Scientist: How does a small helical binder grip a surface that mixes charged side chains with aromatic rings, when the charges need partners and the rings need cover? The target is a DUF4304 domain-containing protein from Bacillales, possibly just one domain of it.

Target sequence: MESNQRKMMDNALKKIVTPVLRKQEFKGSFPHFRRTNEKIIDLITIQFNRWGGSIVVELATCPIEGVTMSWGEKIPPNKATAHHLNNRFRLGAKSVDEEGIWFDFENAKTEDDFDEIASSVVGLLNTSDRFWISMLLN

The starting minibinder, 84 residues long: LEAVEKLLDAKTPDEFVEVGRREFQRAYEALPEEEREEFGIAFHKGAMEALERVAAKHGWDEQDADWVRGQVIDFKSEIVKANQ

The two are predicted to dock like this:
Amino acid sequence: MESNQRKMMDNALKKIVTPVLRKQEFKGSFPHFRRTNEKIIDLITIQFNRWGGSIVVELATCPIEGVTMSWGEKIPPNKATAHHLNNRFRLGAKSVDEEGIWFDFENAKTEDDFDEIASSVVGLLNTSDRFWISMLLN
Amino acid sequence: LEAVEKLLDAKTPDEFVEVGRREFQRAYEALPEEEREEFGIAFHKGAMEALERVAAKHGWDEQDADWVRGQVIDFKSEIVKANQ
Repeated sequence: MESNQRKMMDNALKKIVTPVLRKQEFKGSFPHFRRTNEKIIDLITIQFNRWGGSIVVELATCPIEGVTMSWGEKIPPNKATAHHLNNRFRLGAKSVDEEGIWFDFENAKTEDDFDEIASSVVGLLNTSDRFWISMLLN
Repeated sequence: LEAVEKLLDAKTPDEFVEVGRREFQRAYEALPEEEREEFGIAFHKGAMEALERVAAKHGWDEQDADWVRGQVIDFKSEIVKANQ
């Protein structure tokens, strides 16, 4: 586990991505964000690859009342995360079943390197309307 | 569930996921189709309980435990999709 690179990537994501999500009306704290709409909750989870060097951004929705797990456990709306749902969409993918974009930071060394990667996440988050519209229609 | 008991011996997040996926697939595929839904529900419930105990026992940070949760919830769909 590359703890220094991971810490620098984490800091860049918190500095650059979190304010953008706040502007898009998401609540919560890194790495789990929630935005409550009229009928559903939009969920974003930022996930580091365990073997290091990359992150993915997972998108999902759940009912306004939260998530009911298959065994009956209820996850309240203020605690629901994308990792409570099987049907997740990865940022940059064309469909639910596609891998999406792994945001690679293996070669990042400076704060500016990590900031650039975090900015590319922002770029895709700003164009994620197609995903959210698709989830509302379905 | 015997399949879930092996999860209690996992020491790392990666081992937990490897053992869980292997044991889920083996037991799931050995069952008649009509029994698979009930097994899947029981396994996932037991795996989440095991995760809480094992993560606490070995001091996993929240991000590691959360990663494992995401992997475990996908075990059934991974097998169904692979068999299509």

Colleague: Every structure and outcome here is computed, not measured, with binding judged by scoring the interfaces of predicted complexes. Initially, the binder's fourth helix reaches the target's Arg6, His32, Arg50, His83 and Asn86, its third lies against Trp71, and its second also meets Arg50. Each candidate is built on, and compared with, the incumbent, the best design so far.

Scientist: Take Pro13Gly. This second-helix proline rests against the target's Arg50.

Colleague: It underperforms in silico, and no reliable complex emerges. Proline's ring may supply surface and rigidity that glycine lacks.

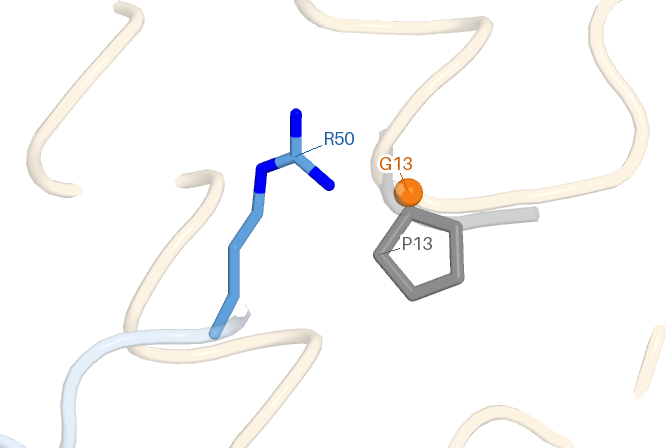
Pro13Gly beside the target's Arg50, with the old side chain gray, the new orange and target residues blue. Each close-up shows one of several predicted models, with close polar atoms joined by dashes; some don't hold up in repeat predictions, and the text doesn't count them.

Scientist: What about Asp14Gln with Asp64Trp? Both aspartates form salt bridges to the target's Arg50.

Colleague: A predicted loss, with the binder's placement uncertain. Neutral replacements probably leave that arginine's charge uncompensated, though neither substitution is tested alone.

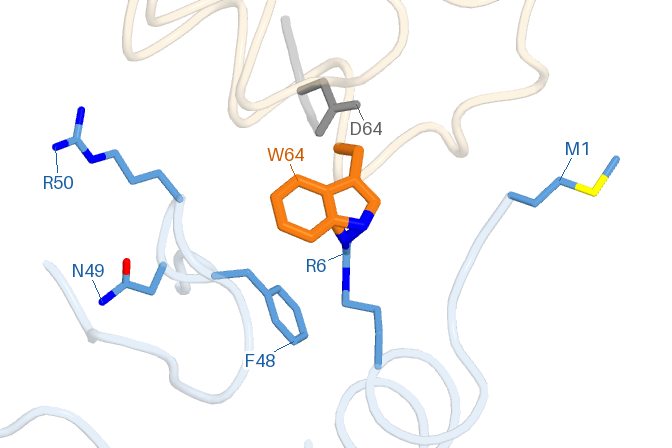
Asp64Trp with the target's Arg6, Phe48 and Arg50.

Scientist: Next are Gln63Asp, Asp66Pro and Ile73Val, in the fourth helix. Gln63 hydrogen-bonds to the target's Arg6, Asp66 to its His32 and His83, and Ile73 grazes the region around its His84.

Colleague: The candidate is inferior by the score and has no dependable pose. Proline is a plausible culprit, since it removes the carboxylate and interrupts the helix's backbone hydrogen bonds.

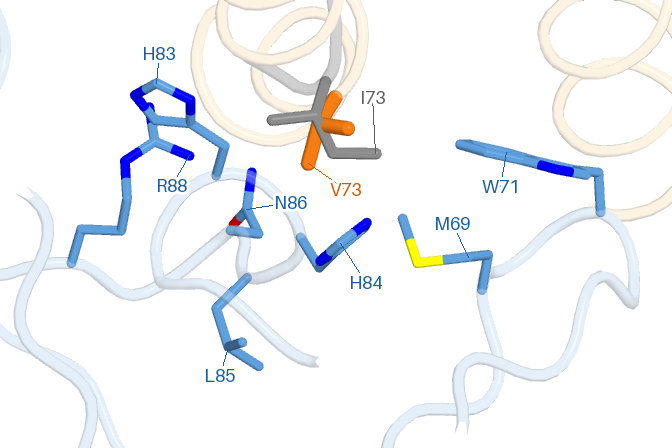
Ile73Val near the target's His83, His84 and Asn86.

Scientist: And Glu52Arg, Phe75Leu and Ile79Val? None of the original residues consistently touches the target.

Colleague: They underperform in silico, leaving the binding mode unresolved. Contacts don't explain this; smaller hydrophobic residues might loosen the binder's own core.

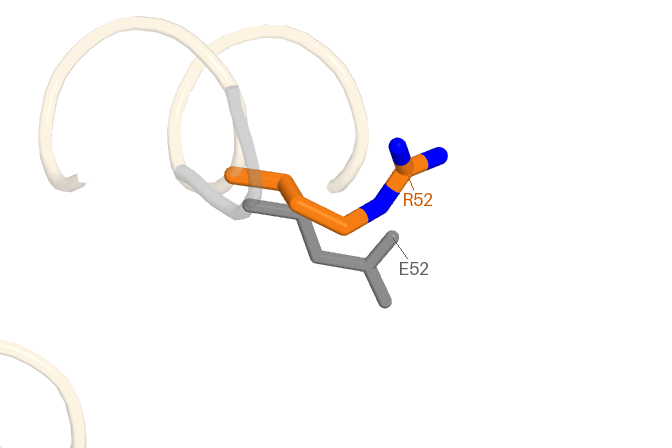
Glu52Arg, with no target residue close enough to draw.

Scientist: Consider Lys45Ile with Asp74Thr. Lys45 lies against the target's Trp71, while Asp74 hydrogen-bonds to its Asn86 and pairs with its Arg88.

Colleague: The result is a predicted loss, without a trustworthy pose. Two β-branched residues may suit these helices poorly, but their effects can't be separated.

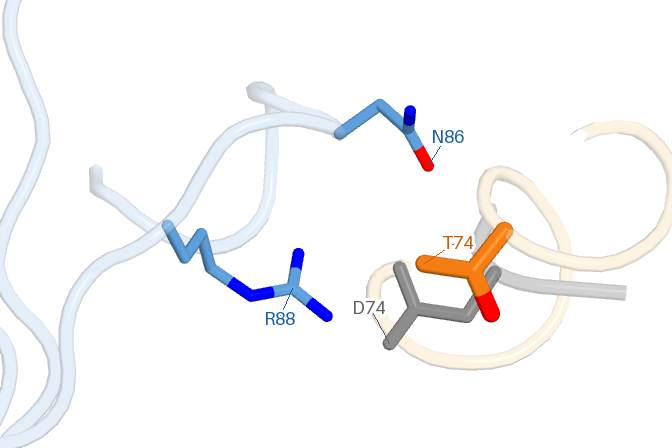
Asp74Thr with the target's Asn86 and Arg88.

Scientist: How about Glu62Trp with Asp74Ala? Glu62, in the fourth helix, has no lasting target contact, and Asp74 has those same polar partners.

Colleague: This outperforms the start in silico by a wide margin and becomes the incumbent. Trp62 nestles against the target's Asp10, Phe30, Pro31 and Phe48, while Ala74 makes no persistent contact. The pose shifts: the binder's Ile41 and His44 leave the target's Trp71, and its Asp14, Glu37 and Ile41 now meet the target's Trp51, Gly72 and Glu73, respectively. Covering a largely hydrophobic patch with an indole plausibly helps, though alanine may contribute too.

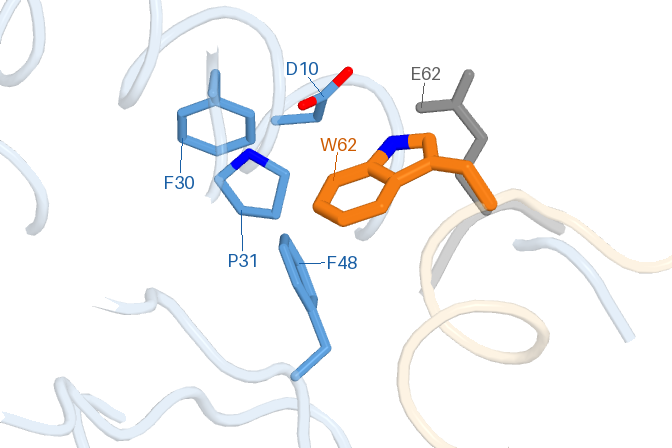
Glu62Trp with the target's Asp10, Phe30, Pro31 and Phe48, the binders superimposed.

Scientist: Now Gly40Asp, Trp62Glu and Gln63Trp. Gly40 skims the target's Trp71, Trp62 covers that patch, and Gln63 sits against the target's Arg6 and Phe48.

Colleague: A large predicted loss, with no credible placement. Apparently a tryptophan next door cannot replace Trp62, although the other substitutions may do harm themselves.

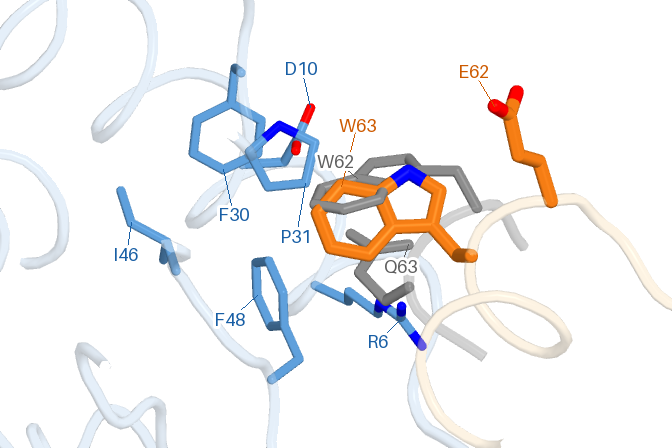
Gln63Trp and Trp62Glu with the target's Arg6, Asp10, Phe30 and Phe48.

Scientist: What of Ile41Tyr and Trp67Pro? Ile41 contacts the target's Glu73, and Trp67 lies along its Arg50.

Colleague: The pair is far inferior by the score, and the complex is ill defined. Proline likely distorts the fourth helix while removing an aromatic face suited to arginine's positive charge.

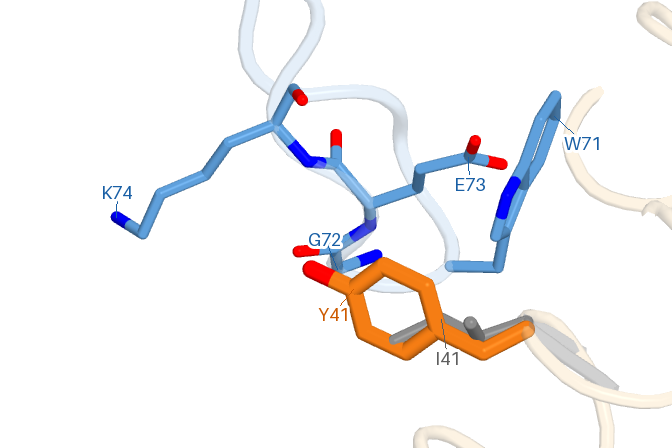
Ile41Tyr, laid onto the earlier pose, near the target's Trp71, Gly72 and Glu73.

Scientist: Then Asp64His alone? In the incumbent, this aspartate forms salt bridges with the target's Arg6 and Arg50.

Colleague: It underperforms heavily in silico, and no pose is convincing. A mostly neutral imidazole presumably cannot replace a negative charge between arginines.

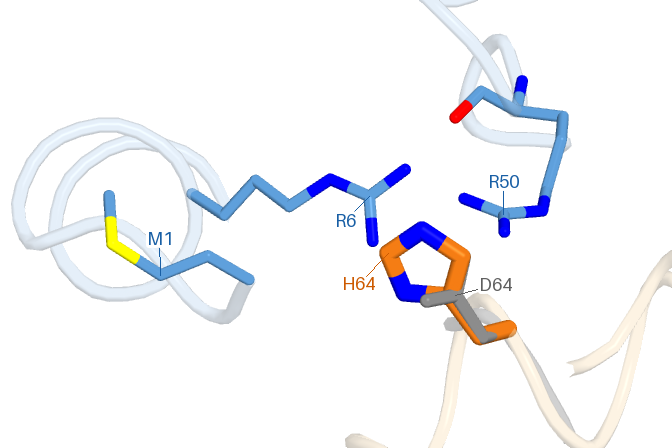
Asp64His, laid onto the earlier pose, with the target's Met1, Arg6 and Arg50.

Scientist: And Gln63Ile, at the glutamine touching the target's Arg6 and Phe48?

Colleague: That brings a predicted loss. Isoleucine keeps those partners, but the binder's Asp64 stops nestling against the target's Arg50. Perhaps glutamine's slim, flexible side chain lets its neighbor sit better.

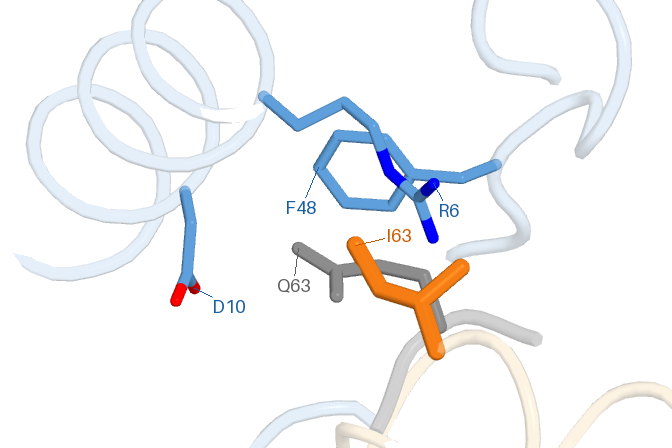
Gln63Ile with the target's Arg6, Asp10 and Phe48.

Scientist: Take Glu37Trp with Trp67Phe. Glu37, in the third helix, meets the target's Gly72, and Trp67 its Arg50.

Colleague: By the score it is much inferior, with no secure pose. Phenylalanine may cover the arginine less well than an indole, or the new tryptophan may crowd the target's loop.

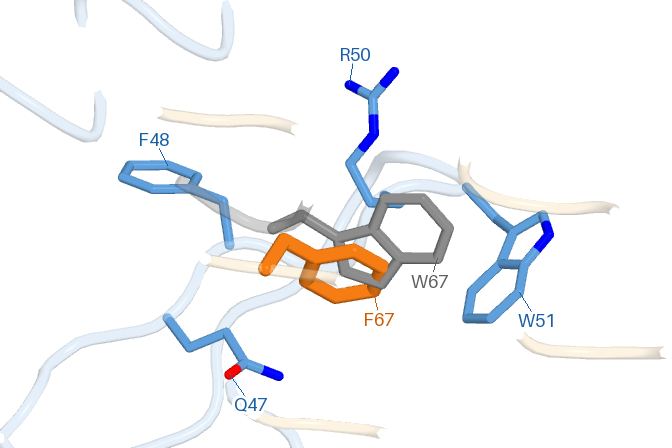
Trp67Phe with the target's Gln47, Phe48, Arg50 and Trp51.

Scientist: What happens with Asp61Asn, Gly70Tyr and Ser77Val? Loop residue Asp61 pairs with the target's Arg6, Gly70 brushes its His83, and Ser77 lightly touches its Ser70, Asn86 and their surroundings.

Colleague: The predicted loss is large. Tyr70 contacts the target's His83 and hydrogen-bonds to its Arg88, and Val77 meets its Trp71. But Asn61 hardly reaches Arg6, the binder's Asp66 loses its bond to His83, and its Asp14 and Asp64 lose packing. The new contacts seem not to repay the disrupted ones.

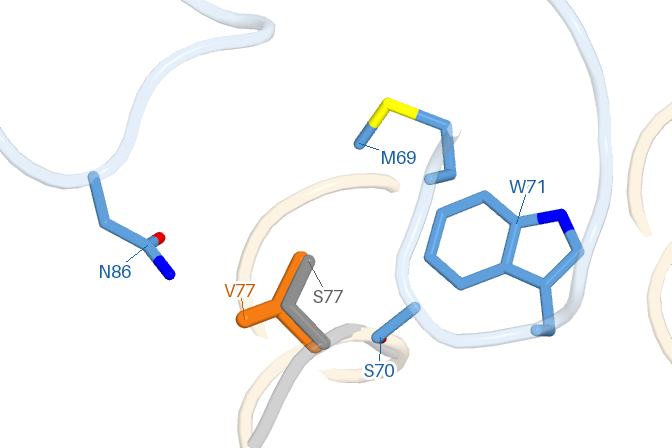
Ser77Val with the target's Met69, Ser70, Trp71 and Asn86.

Scientist: And Ser77Asp by itself, at that lightly touching serine?

Colleague: It is superior by the score and becomes the incumbent. Asp77 hydrogen-bonds to the target's Ser70 and Asn86, and the binder's Lys81 settles against that Ser70. The longer side chain probably reaches donors that serine only approaches.

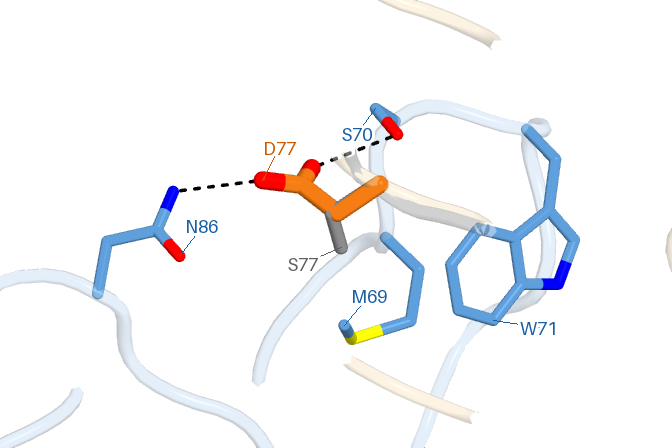
Ser77Asp with the target's Met69, Ser70, Trp71 and Asn86.

Scientist: Next, Pro13Asp and Gly70Thr. Pro13 rests on the target's Arg50, and Gly70 just reaches its His83.

Colleague: They underperform markedly in silico. Asp13 forms a salt bridge with Arg50 and Thr70 leans on His83, but the binder's Asp64 loses Arg50 and its Ile73 loses His83. The new aspartate may compete for the arginine, or threonine may push the helix away.

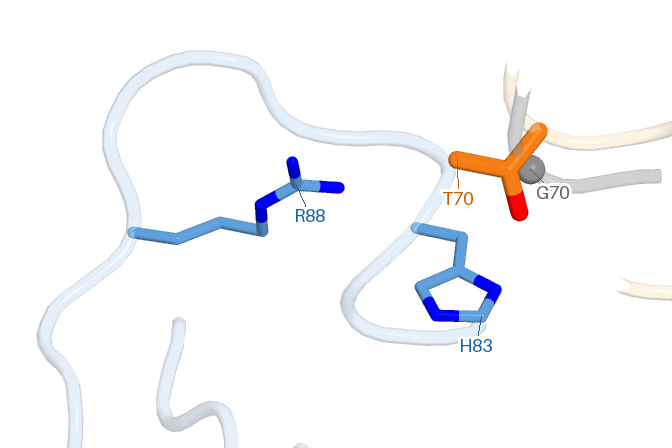
Gly70Thr with the target's His83 and Arg88.

Scientist: What about Leu1Met, Lys76Met and Val80Ala? Leu1 makes no regular target contact, Lys76 lies on the target's Trp71, and Val80 on its Ser70 and Trp71.

Colleague: A predicted gain, and all three carry forward. Met76 and Ala80 keep the same partners, and Met1 stays clear. The binder's His44 now touches and hydrogen-bonds to the target's Glu73, while its Lys81 slips off Ser70. Uncharged methionine and compact alanine may fit the tryptophan's loop better, but no single substitution can be credited.

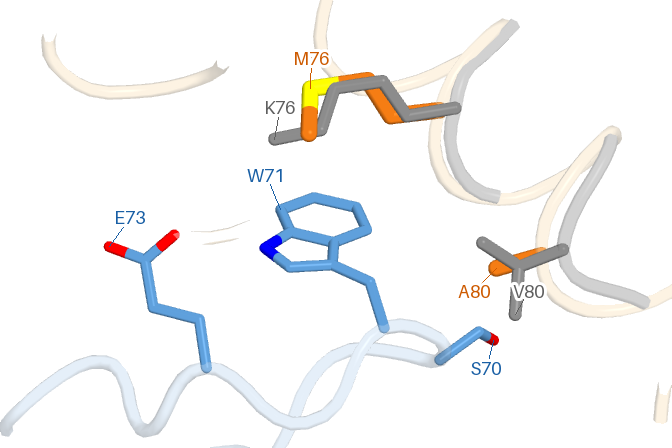
Val80Ala and Lys76Met with the target's Ser70, Trp71 and Glu73.

Scientist: And Asp77His with Lys81Arg? Asp77 hydrogen-bonds to the target's Ser70 and Asn86, which Lys81 only grazes.

Colleague: The candidate is about level by the score, so the incumbent stays. His77 fits against the target's Met69, Ser70, Trp71 and Asn86, hydrogen-bonding to Ser70 and the His84 backbone. Arg81 touches that serine, and the binder's Asp66 gains a backbone hydrogen bond with the target's His83. This appears to trade one workable polar arrangement for another.

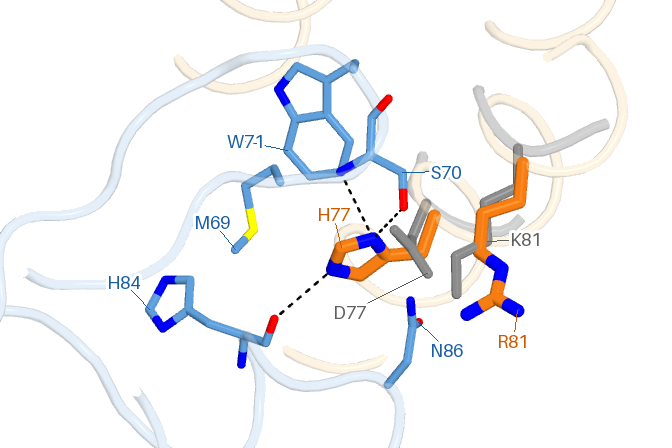
Asp77His and Lys81Arg with the target's Ser70, Trp71, His84 and Asn86.

Scientist: Which design is best overall?

Colleague: The one combining Leu1Met, Glu62Trp, Asp74Ala, Lys76Met, Ser77Asp and Val80Ala. It far outperforms the start in silico, with a confidently predicted interface.

Its sequence: MEAVEKLLDAKTPDEFVEVGRREFQRAYEALPEEEREEFGIAFHKGAMEALERVAAKHGWDWQDADWVRGQVIAFMDEIAKANQ

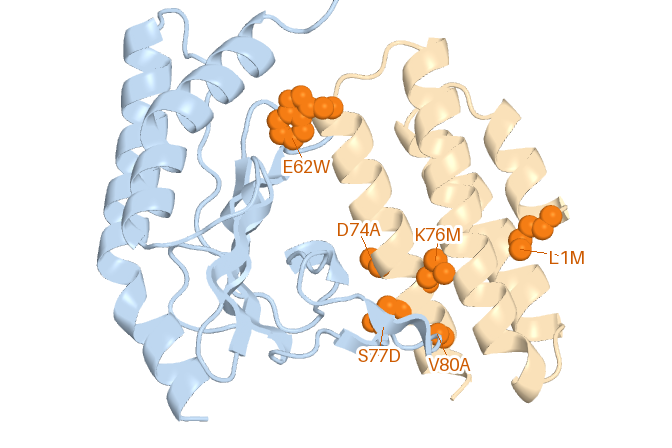
The final complex, target pale blue and binder pale orange, with side chains that differ from the start as orange spheres.

Scientist: So what does this target want from a binder?

Colleague: The predictions favor an intact fourth helix carrying most of the interface. Near its start, they favor tryptophan at 62 over the target's Phe30, Pro31 and Phe48, and glutamine rather than isoleucine at 63. Aspartates at 14, 61 and 64 balance the target's Arg6 and Arg50, with the binder's Pro13 and Trp67 flanking Arg50, and its Asp66 bonding to the target's His32 and His83.

Further along, position 77 suits a hydrogen-bonding residue facing the target's Ser70 and Asn86, with aspartate best supported. The binder's Met76 and Ala80 cover the target's Trp71, and its Ile41 and His44 meet the target's Glu73.

The clearest thing to avoid is losing the charge at 64. With less certainty, because those substitutions come in groups, the predictions also disfavor prolines within the fourth helix, a smaller ring at 67, anything bulkier than glycine at 70, and new contacts that displace the binder's aspartates from their partners.